Tuning a nanobody against a DUF3144 protein

The target is a DUF3144 domain-containing protein from Pseudomonadota: MSEEEIDQQFREMADKFIDLANGQAERVNRENVSLALLYAAARFNAFVVASHAKDITAYDADRERAAEYFRGQYQSMLDENMRDYREAFETLPYAHLIPDKSS

The starting nanobody, numbered sequentially rather than by an antibody scheme: QVQLVETGGGLVQPGGSLRLSCTASGFKDSYYISNWVRQAPGKGLEWLSSINNDDGTTTYADSVKGRFTISRDNAKNTLYLQMNSLQPDDTAVYFCARRRLVDLNLNKRYWGQGTQVTVSS

Predicted structure:
């Protein structure tokens, strides 16, 4: 499977999670949906870490490093996404097609 | 498959009013921003107004503020633009457009086909 096919599959999975969250937020408080999604990610991340450890000693030895890795990944992704929304607030749709705001 | 369809355009005298409608279909959730944009003959696109469907917040371009009003009826999946005090330089094709509030690509836009508004005596 090519790198381009792997990237496309990753994006498709992410889209499906986003659509599910949006669907849940139609019926359930969005803040609760946000926390539930975060919890689900943490559960699956912990499962991945556990699945790679041959025994409990290996798991315990790796636990701190793995936690730091996921915190770093989440922070980086959160920062990127927050910049995207900041940009969406600063630019109206088609802002590049309108005159200066004083016009 | 998603679709936006504008209606309500036509010929109107200067000083007159029109209400445009944009009916949406195929969208899965209510988390979007709706927009009115126009294109005058030989000109580029001009953004006019937006409404955030989630919180109801509206914004307007200075050129239409006070004359145009954006609104929505979510039960009918319909966006409106009430245009008052129309002048010949309001003559354009008017488009509705939508973007999702939560998406991998916040720059993706969905467009209608447009409706012609002509203001002349």
């Amino acid at each position: 499977m090519s790198e381009e096919e792997i990237d496309q599959q990753f994006r498709e999975m992410a889209d499906k999670f986003i659509d599910l969250a949006n669907g849940q937020a139609e019926r359930v408080n969005r803040e609760n949906v946000s926390l539930a999604l975060l919890y689900a990610a943490a559960r699956f991340n912990a499962f991945v870490v556990a699945s790679h450890a041959k025994d409990i000693t290996a798991y315990d030895a790796d636990r701190e490093r793995a936690a730091e890795y996921f915190r770093g990944q989440y922070q980086s992704m959160l920062d990127e996404n927050m910049r995207d929304y900041r940009e969406a607030f600063e630019t109206l749709p088609y802002a590049h097609l309108i005159p200066d705001k004083s016009s | 498959q998603v679709q936006l369809v504008e209606t309500g355009g036509g010929l109107v005298q200067p000083g007159g009013s029109l209400r445009l409608s944009c009916t949406a279909s195929g969208f899965k959730d209510s988390y979007y921003i709706s927009n009115w944009v126009r294109q005058a003959p030989g000109k580029g696109l001009e953004w006019l107004s937006s409404i955030n469907n989630d919180d109801g917040t509206t914004t307007y371009a200075d050129s239409v503020k006070g004359r145009f009003t954006i609104s929505r009826d979510n039960a009918k999946n319909t966006l409106y633009l009430q245009m008052n005090s129309l002048q010949p330089d309001d003559t354009a094709v008017y488009f509705c457009a939508r973007r999702r509030l939560v998406d991998l690509n916040l720059n993706k836009r969905y467009w209608g086909q447009g409706t012609q508004v002509t203001v002349s005596s």

All structures and binding outcomes here are predictions from modeled interfaces, not measurements.

Q: What does D29E+N35L do in the nanobody's CDR1?

A: Predicted affinity is lower than the start's. Binder D29 lies against target N22 and E26, close to the latter's negative charge. Glutamate keeps that charge on a longer arm, while leucine replaces an asparagine with no steady target contact. The mutant cannot be placed reliably, so neither mutation can be singled out.

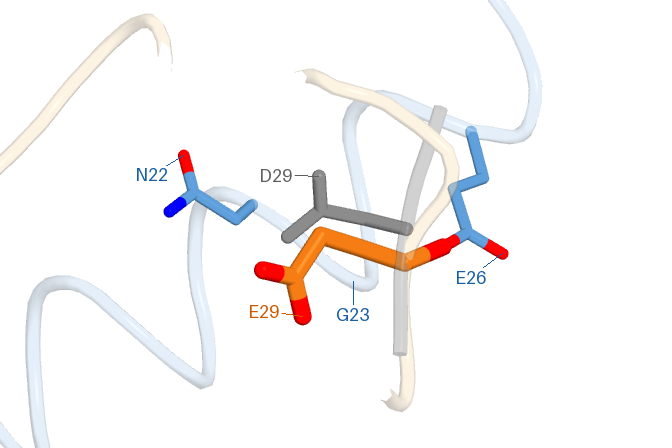
D29E near target N22 and E26, with the old side chain gray, the new one orange and target residues blue. In every panel, a dashed line is a polar contact in that particular model; the text follows the consensus of the predictions, so the two can differ.

Q: How about D29S+Y31F, in the same loop?

A: It underperforms the start in silico. Serine removes the acid beside target E26. Phenylalanine lacks the hydroxyl of binder Y31, a residue that rests on target A25 and hydrogen-bonds to its backbone. Losing that bond may matter, but the modeled pose is too uncertain to tell.

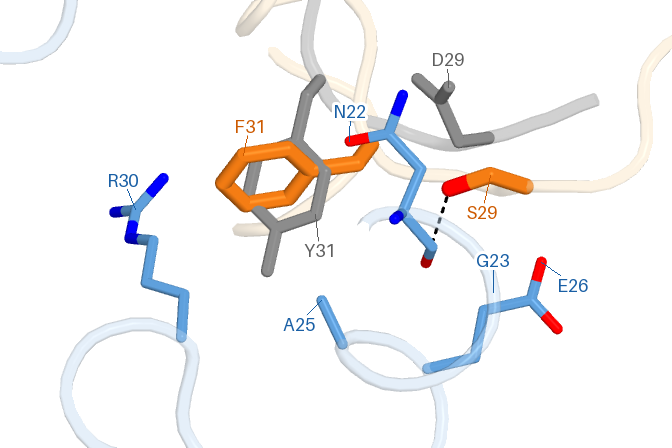
D29S+Y31F with target N22, A25, E26 and R30.

Q: What if D29R reverses the charge?

A: The calculation disfavors it. A positive side chain near target E26 looks sensible on paper, yet no dependable binding pose emerges. Perhaps the short aspartate's fit against target N22 and E26 matters more than its charge.

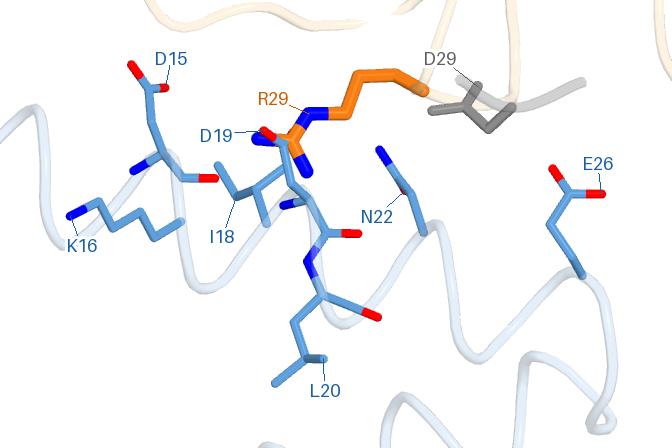
D29R laid onto the earlier design's pose, with target D19, N22 and E26.

Q: How does D29S+L104T, spanning CDR1 and CDR3, fare?

A: Predicted affinity decreases, and the start remains the current lead. Binder L104 lies across target R11, A14, D15 and I18, and threonine is smaller and more polar. Serine again replaces the acid beside target N22 and E26. Without a trustworthy pose, their effects cannot be separated.

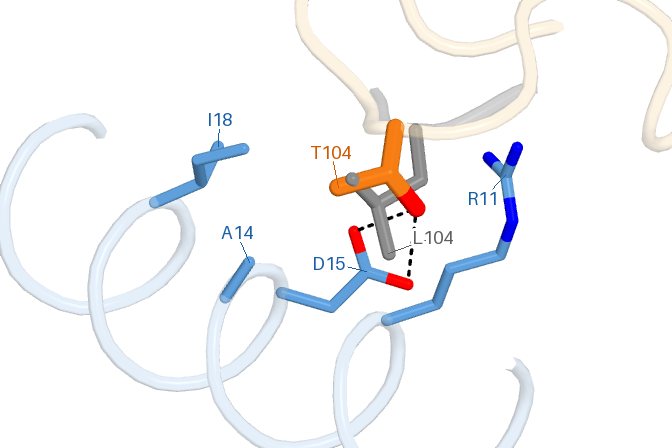
L104T beside target R11, A14, D15 and I18.

Q: What does Y31N do by itself?

A: It is predicted to destabilize the complex. Asparagine can form hydrogen bonds, but may be too short to replace tyrosine's bond and packing at target A25. That is only an inference, since the mutant's placement is unresolved.

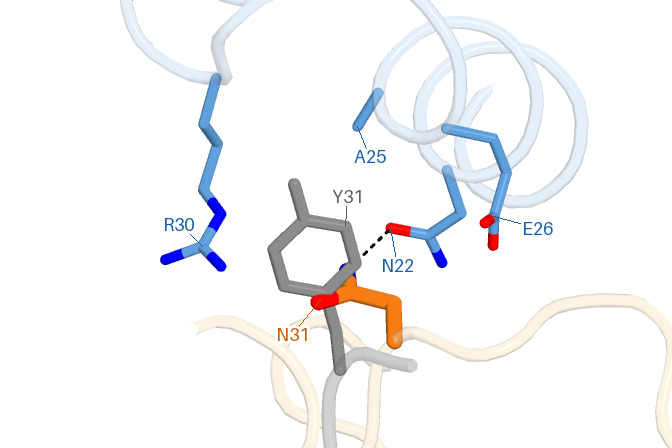
Y31N with target N22, A25, E26 and R30.

Q: And Y31L+L104T?

A: This mutant outperforms the start in silico and becomes the current lead. Binder L31 gives up target A25 and settles against N22. Binder T104 keeps touching target A14 and D15, loses R11 and I18, and hydrogen-bonds to D15 through both backbone and side chain. Binder T59 also picks up target Y94.

A small hydroxyl-bearing residue plausibly suits the acidic D15 better than leucine does. Still, L104T was disfavored alongside D29S, so the credit belongs to the pair.

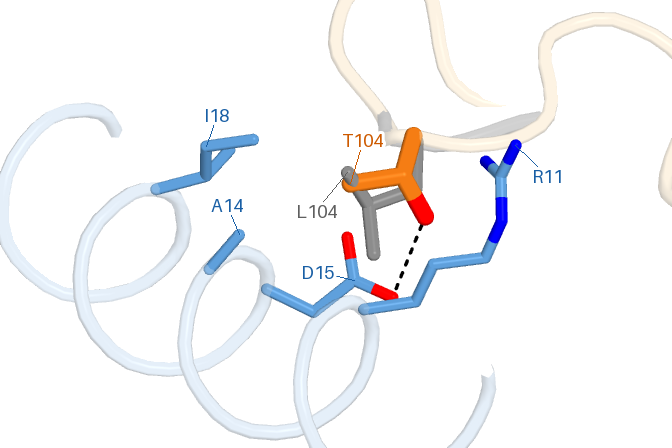
L104T against target R11, A14, D15 and I18.

Q: What happens when D29N+L31Y neutralizes the acid and restores the tyrosine?

A: Predicted affinity is far lower than the current lead's. Asparagine keeps roughly aspartate's shape, while tyrosine replaces the leucine that touched target N22. The model finds no convincing arrangement, leaving open which change costs more.

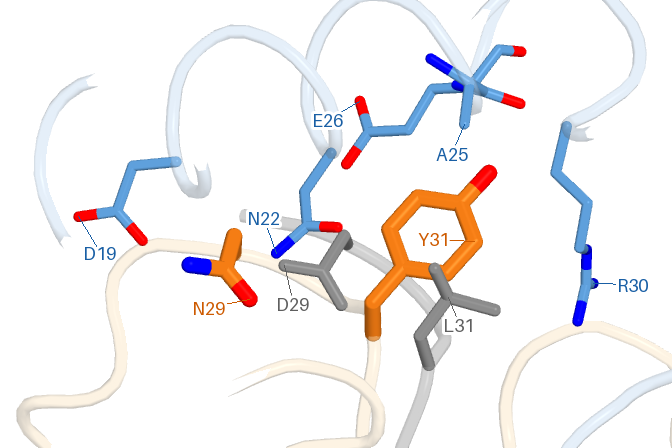
D29N+L31Y with target N22, A25 and E26.

Q: What about D29S+L106P?

A: It is strongly disfavored by the calculation, with no reliable pose. Besides changing the residue next to target N22 and E26, it removes a CDR3 leucine that leans on target Y85. Proline offers less reach and restricts the backbone, either of which could disturb the loop.

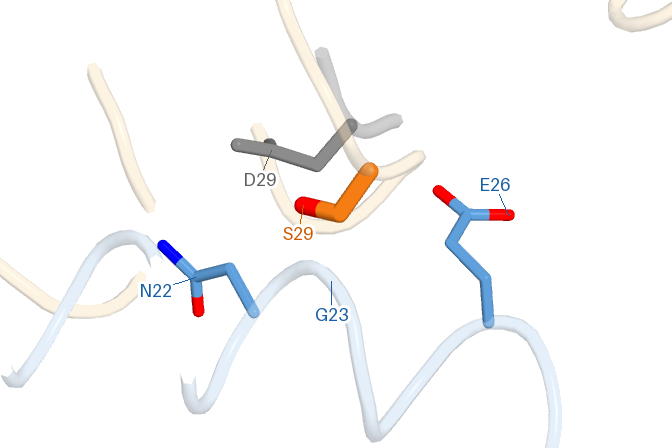
D29S beside target N22, G23 and E26.

Q: How does CDR3 respond to losing two charges in D103P+R109F?

A: Predicted affinity decreases sharply. Binder D103 sits near the like-charged target D15, while binder R109 touches target L97 and hydrogen-bonds to the backbones of H96 and L97. Phenylalanine's side chain cannot make those bonds, and proline may distort the loop, but the new contacts are too uncertain to read.

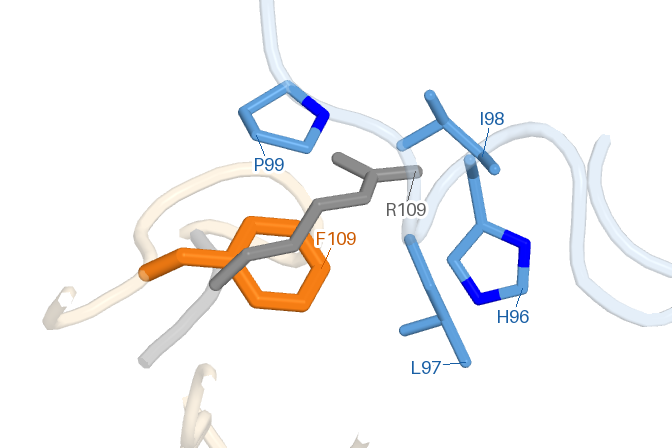
R109F with target H96, L97, I98 and P99.

Q: What does T59Y+R109L do across CDR2 and CDR3?

A: Predicted affinity is far higher, and both mutations join the current lead. Binder L109 trades arginine's hydrogen bonds for packing against target L97 and I98, and the binder's framework residues V37 and L45 now reach I98 too. Binder Y59 has no steady contact here, whereas T59 touched target Y94. A better hydrophobic match around L97 and I98 is a plausible explanation, though neither mutation is tested alone.

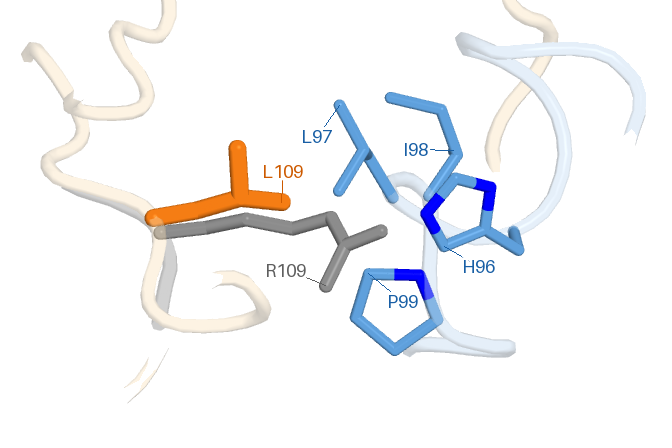
R109L with target H96, L97, I98 and P99.

Q: What comes of swapping isomers in I33L+L106I?

A: The mutant underperforms by a wide margin in silico. In CDR1, binder I33 rested on target Y94, but L33 only grazes Y94 and L97. Binder I106 retains target D84 and Y85. The nanobody shifts: its D29 leaves target E26 and hydrogen-bonds to N22, while its L31 loses N22. Branching alone seems able to alter the whole fit.

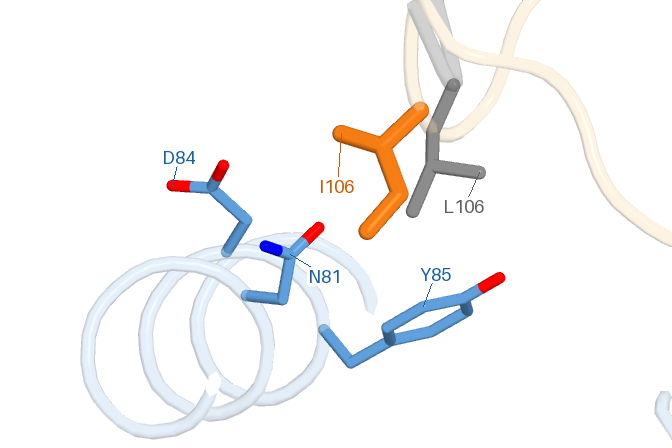
L106I beside target N81, D84 and Y85.

Q: How does D29S+L109F compare?

A: It is predicted to destabilize the complex. Binder S29 hardly reaches target N22 and E26, and binder F109 contacts target H96 and L97 instead of L97 and I98. The pose moves, separating binder L31 from target N22, and binder V37 and L45 from target I98. Serine may be too small for its site, the ring too bulky for its own, or both.

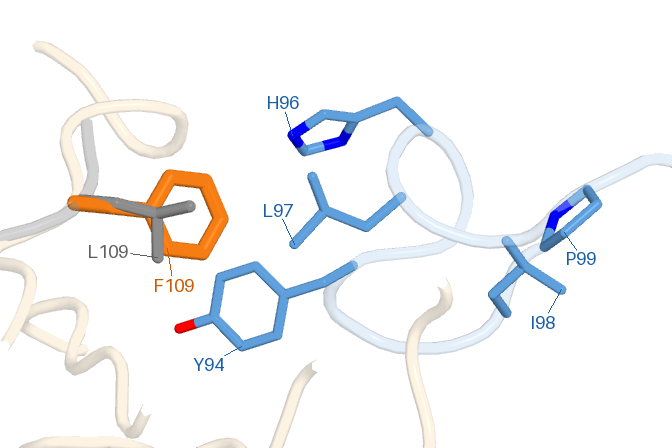
L109F among target Y94, H96, L97 and I98.

Q: What about D103S alone, in CDR3?

A: Predicted affinity increases, making this the current lead. Serine only brushes target D15 and I18, so the benefit probably comes from ending the repulsion between binder D103 and target D15. Elsewhere, binder W47 gains target L97 and binder R99 hydrogen-bonds to target H96, while binder V37 and L45 lose their hold on target I98, and L45 also on target K101.

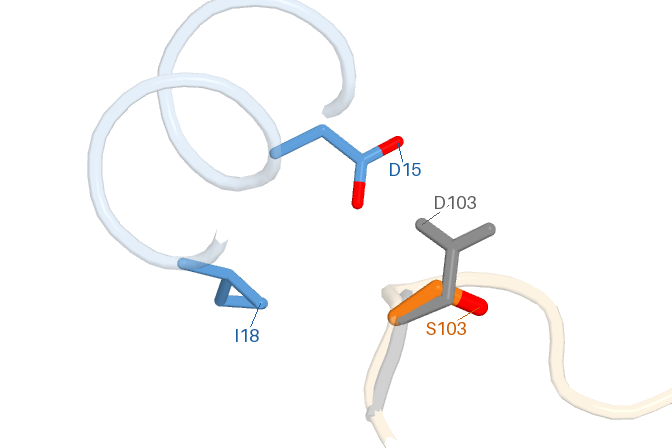
D103S beside target D15 and I18.

Q: What is the effect of S30P+L106A?

A: The calculation strongly disfavors it. Binder S30 hydrogen-bonds to target E26 through backbone and side chain, whereas proline, lacking both an amide hydrogen and a hydroxyl, merely rests there. Binder D29 loses E26 as well. In CDR3, alanine gives up leucine's contact with target Y85, so two separate anchors appear to suffer together.

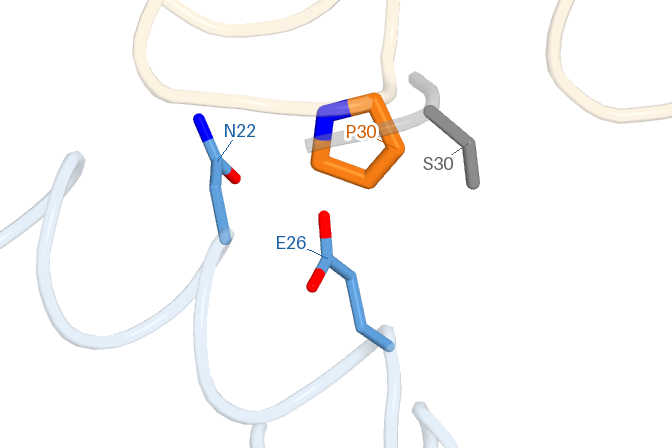
S30P with target N22 and E26.

Q: How does T104V+L106D fare?

A: Predicted affinity is far lower, and no credible pose is found. Valine resembles threonine in shape but lacks the hydroxyl that bonds to target D15. Aspartate puts a charge where leucine met target Y85, near the acidic D84. Either mismatch could contribute.

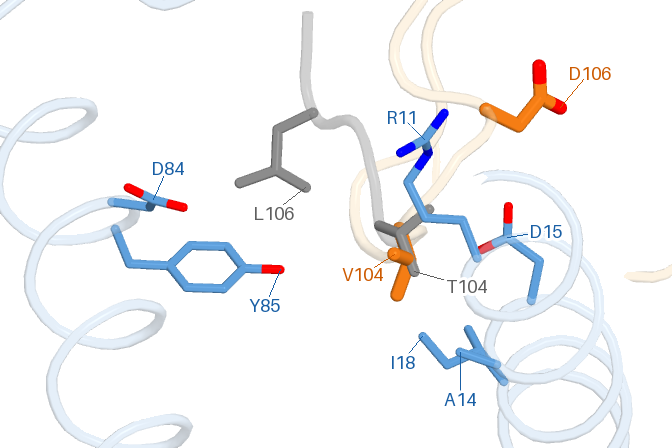
T104V+L106D with target A14, D15, D84 and Y85.

Q: What does L31D do in CDR1?

A: It underperforms heavily in silico. The aspartate forms a salt bridge with target R30 in place of leucine's packing on N22, but the nanobody shifts. Binder S30 loses a hydrogen bond to target E26, binder R99 loses one to target H96, and binder W47 leaves target L97. The new bridge apparently cannot repay those losses.

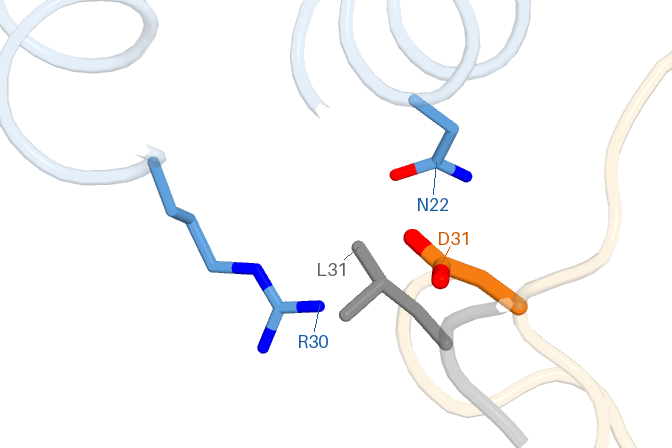
L31D with target N22 and R30.

The best design overall carries Y31L+T59Y+D103S+L104T+R109L, with a confidently modeled interface and far higher predicted affinity than the start: QVQLVETGGGLVQPGGSLRLSCTASGFKDSLYISNWVRQAPGKGLEWLSSINNDDGTTYYADSVKGRFTISRDNAKNTLYLQMNSLQPDDTAVYFCARRRLVSTNLNKLYWGQGTQVTVSS

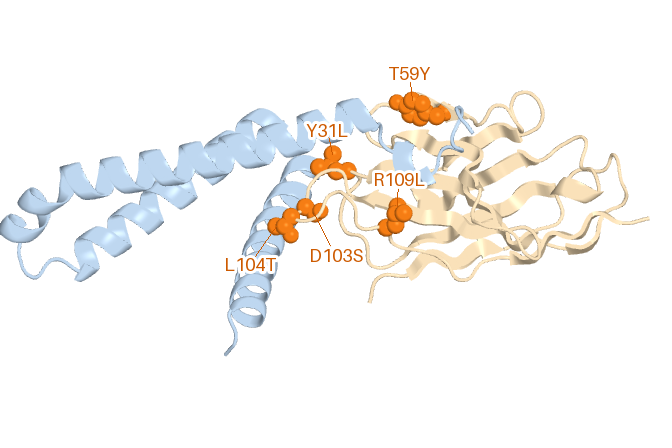
The final complex, with the target pale blue, the binder pale orange and side chains that differ from the start as orange spheres.

So what does this target want? Along its helical stretch from A14 to R30, the predictions favor polar partners mixed with compact packing. In the best design, binder T104 hydrogen-bonds to target D15, and binder S30 to target E26. Binder R100 and D54 form salt bridges with target D19 and R30, respectively. Target N22 takes packing from binder L31 and a backbone hydrogen bond from binder V102. At binder position 103, near target D15, a small neutral serine is favored over an acid.

Around target Y85 and P93 to L97, the predictions favor mostly hydrophobic side chains. Binder L106 rests on target Y85, which also bonds to the backbone of binder L101. Binder I33, W47, Y59 and L109 cover target P93, Y94, H96 and L97, with binder R99 adding hydrogen bonds.

The calculations disfavor aspartate or asparagine at binder position 31, and every mutant that introduces a loop proline, puts phenylalanine at 109 or replaces L106, although those three kinds of change are only tested alongside others. They also favor keeping binder D29 despite its acidic neighbor: every mutant that replaces it has lower predicted affinity, so an apparent charge clash is best judged one position at a time.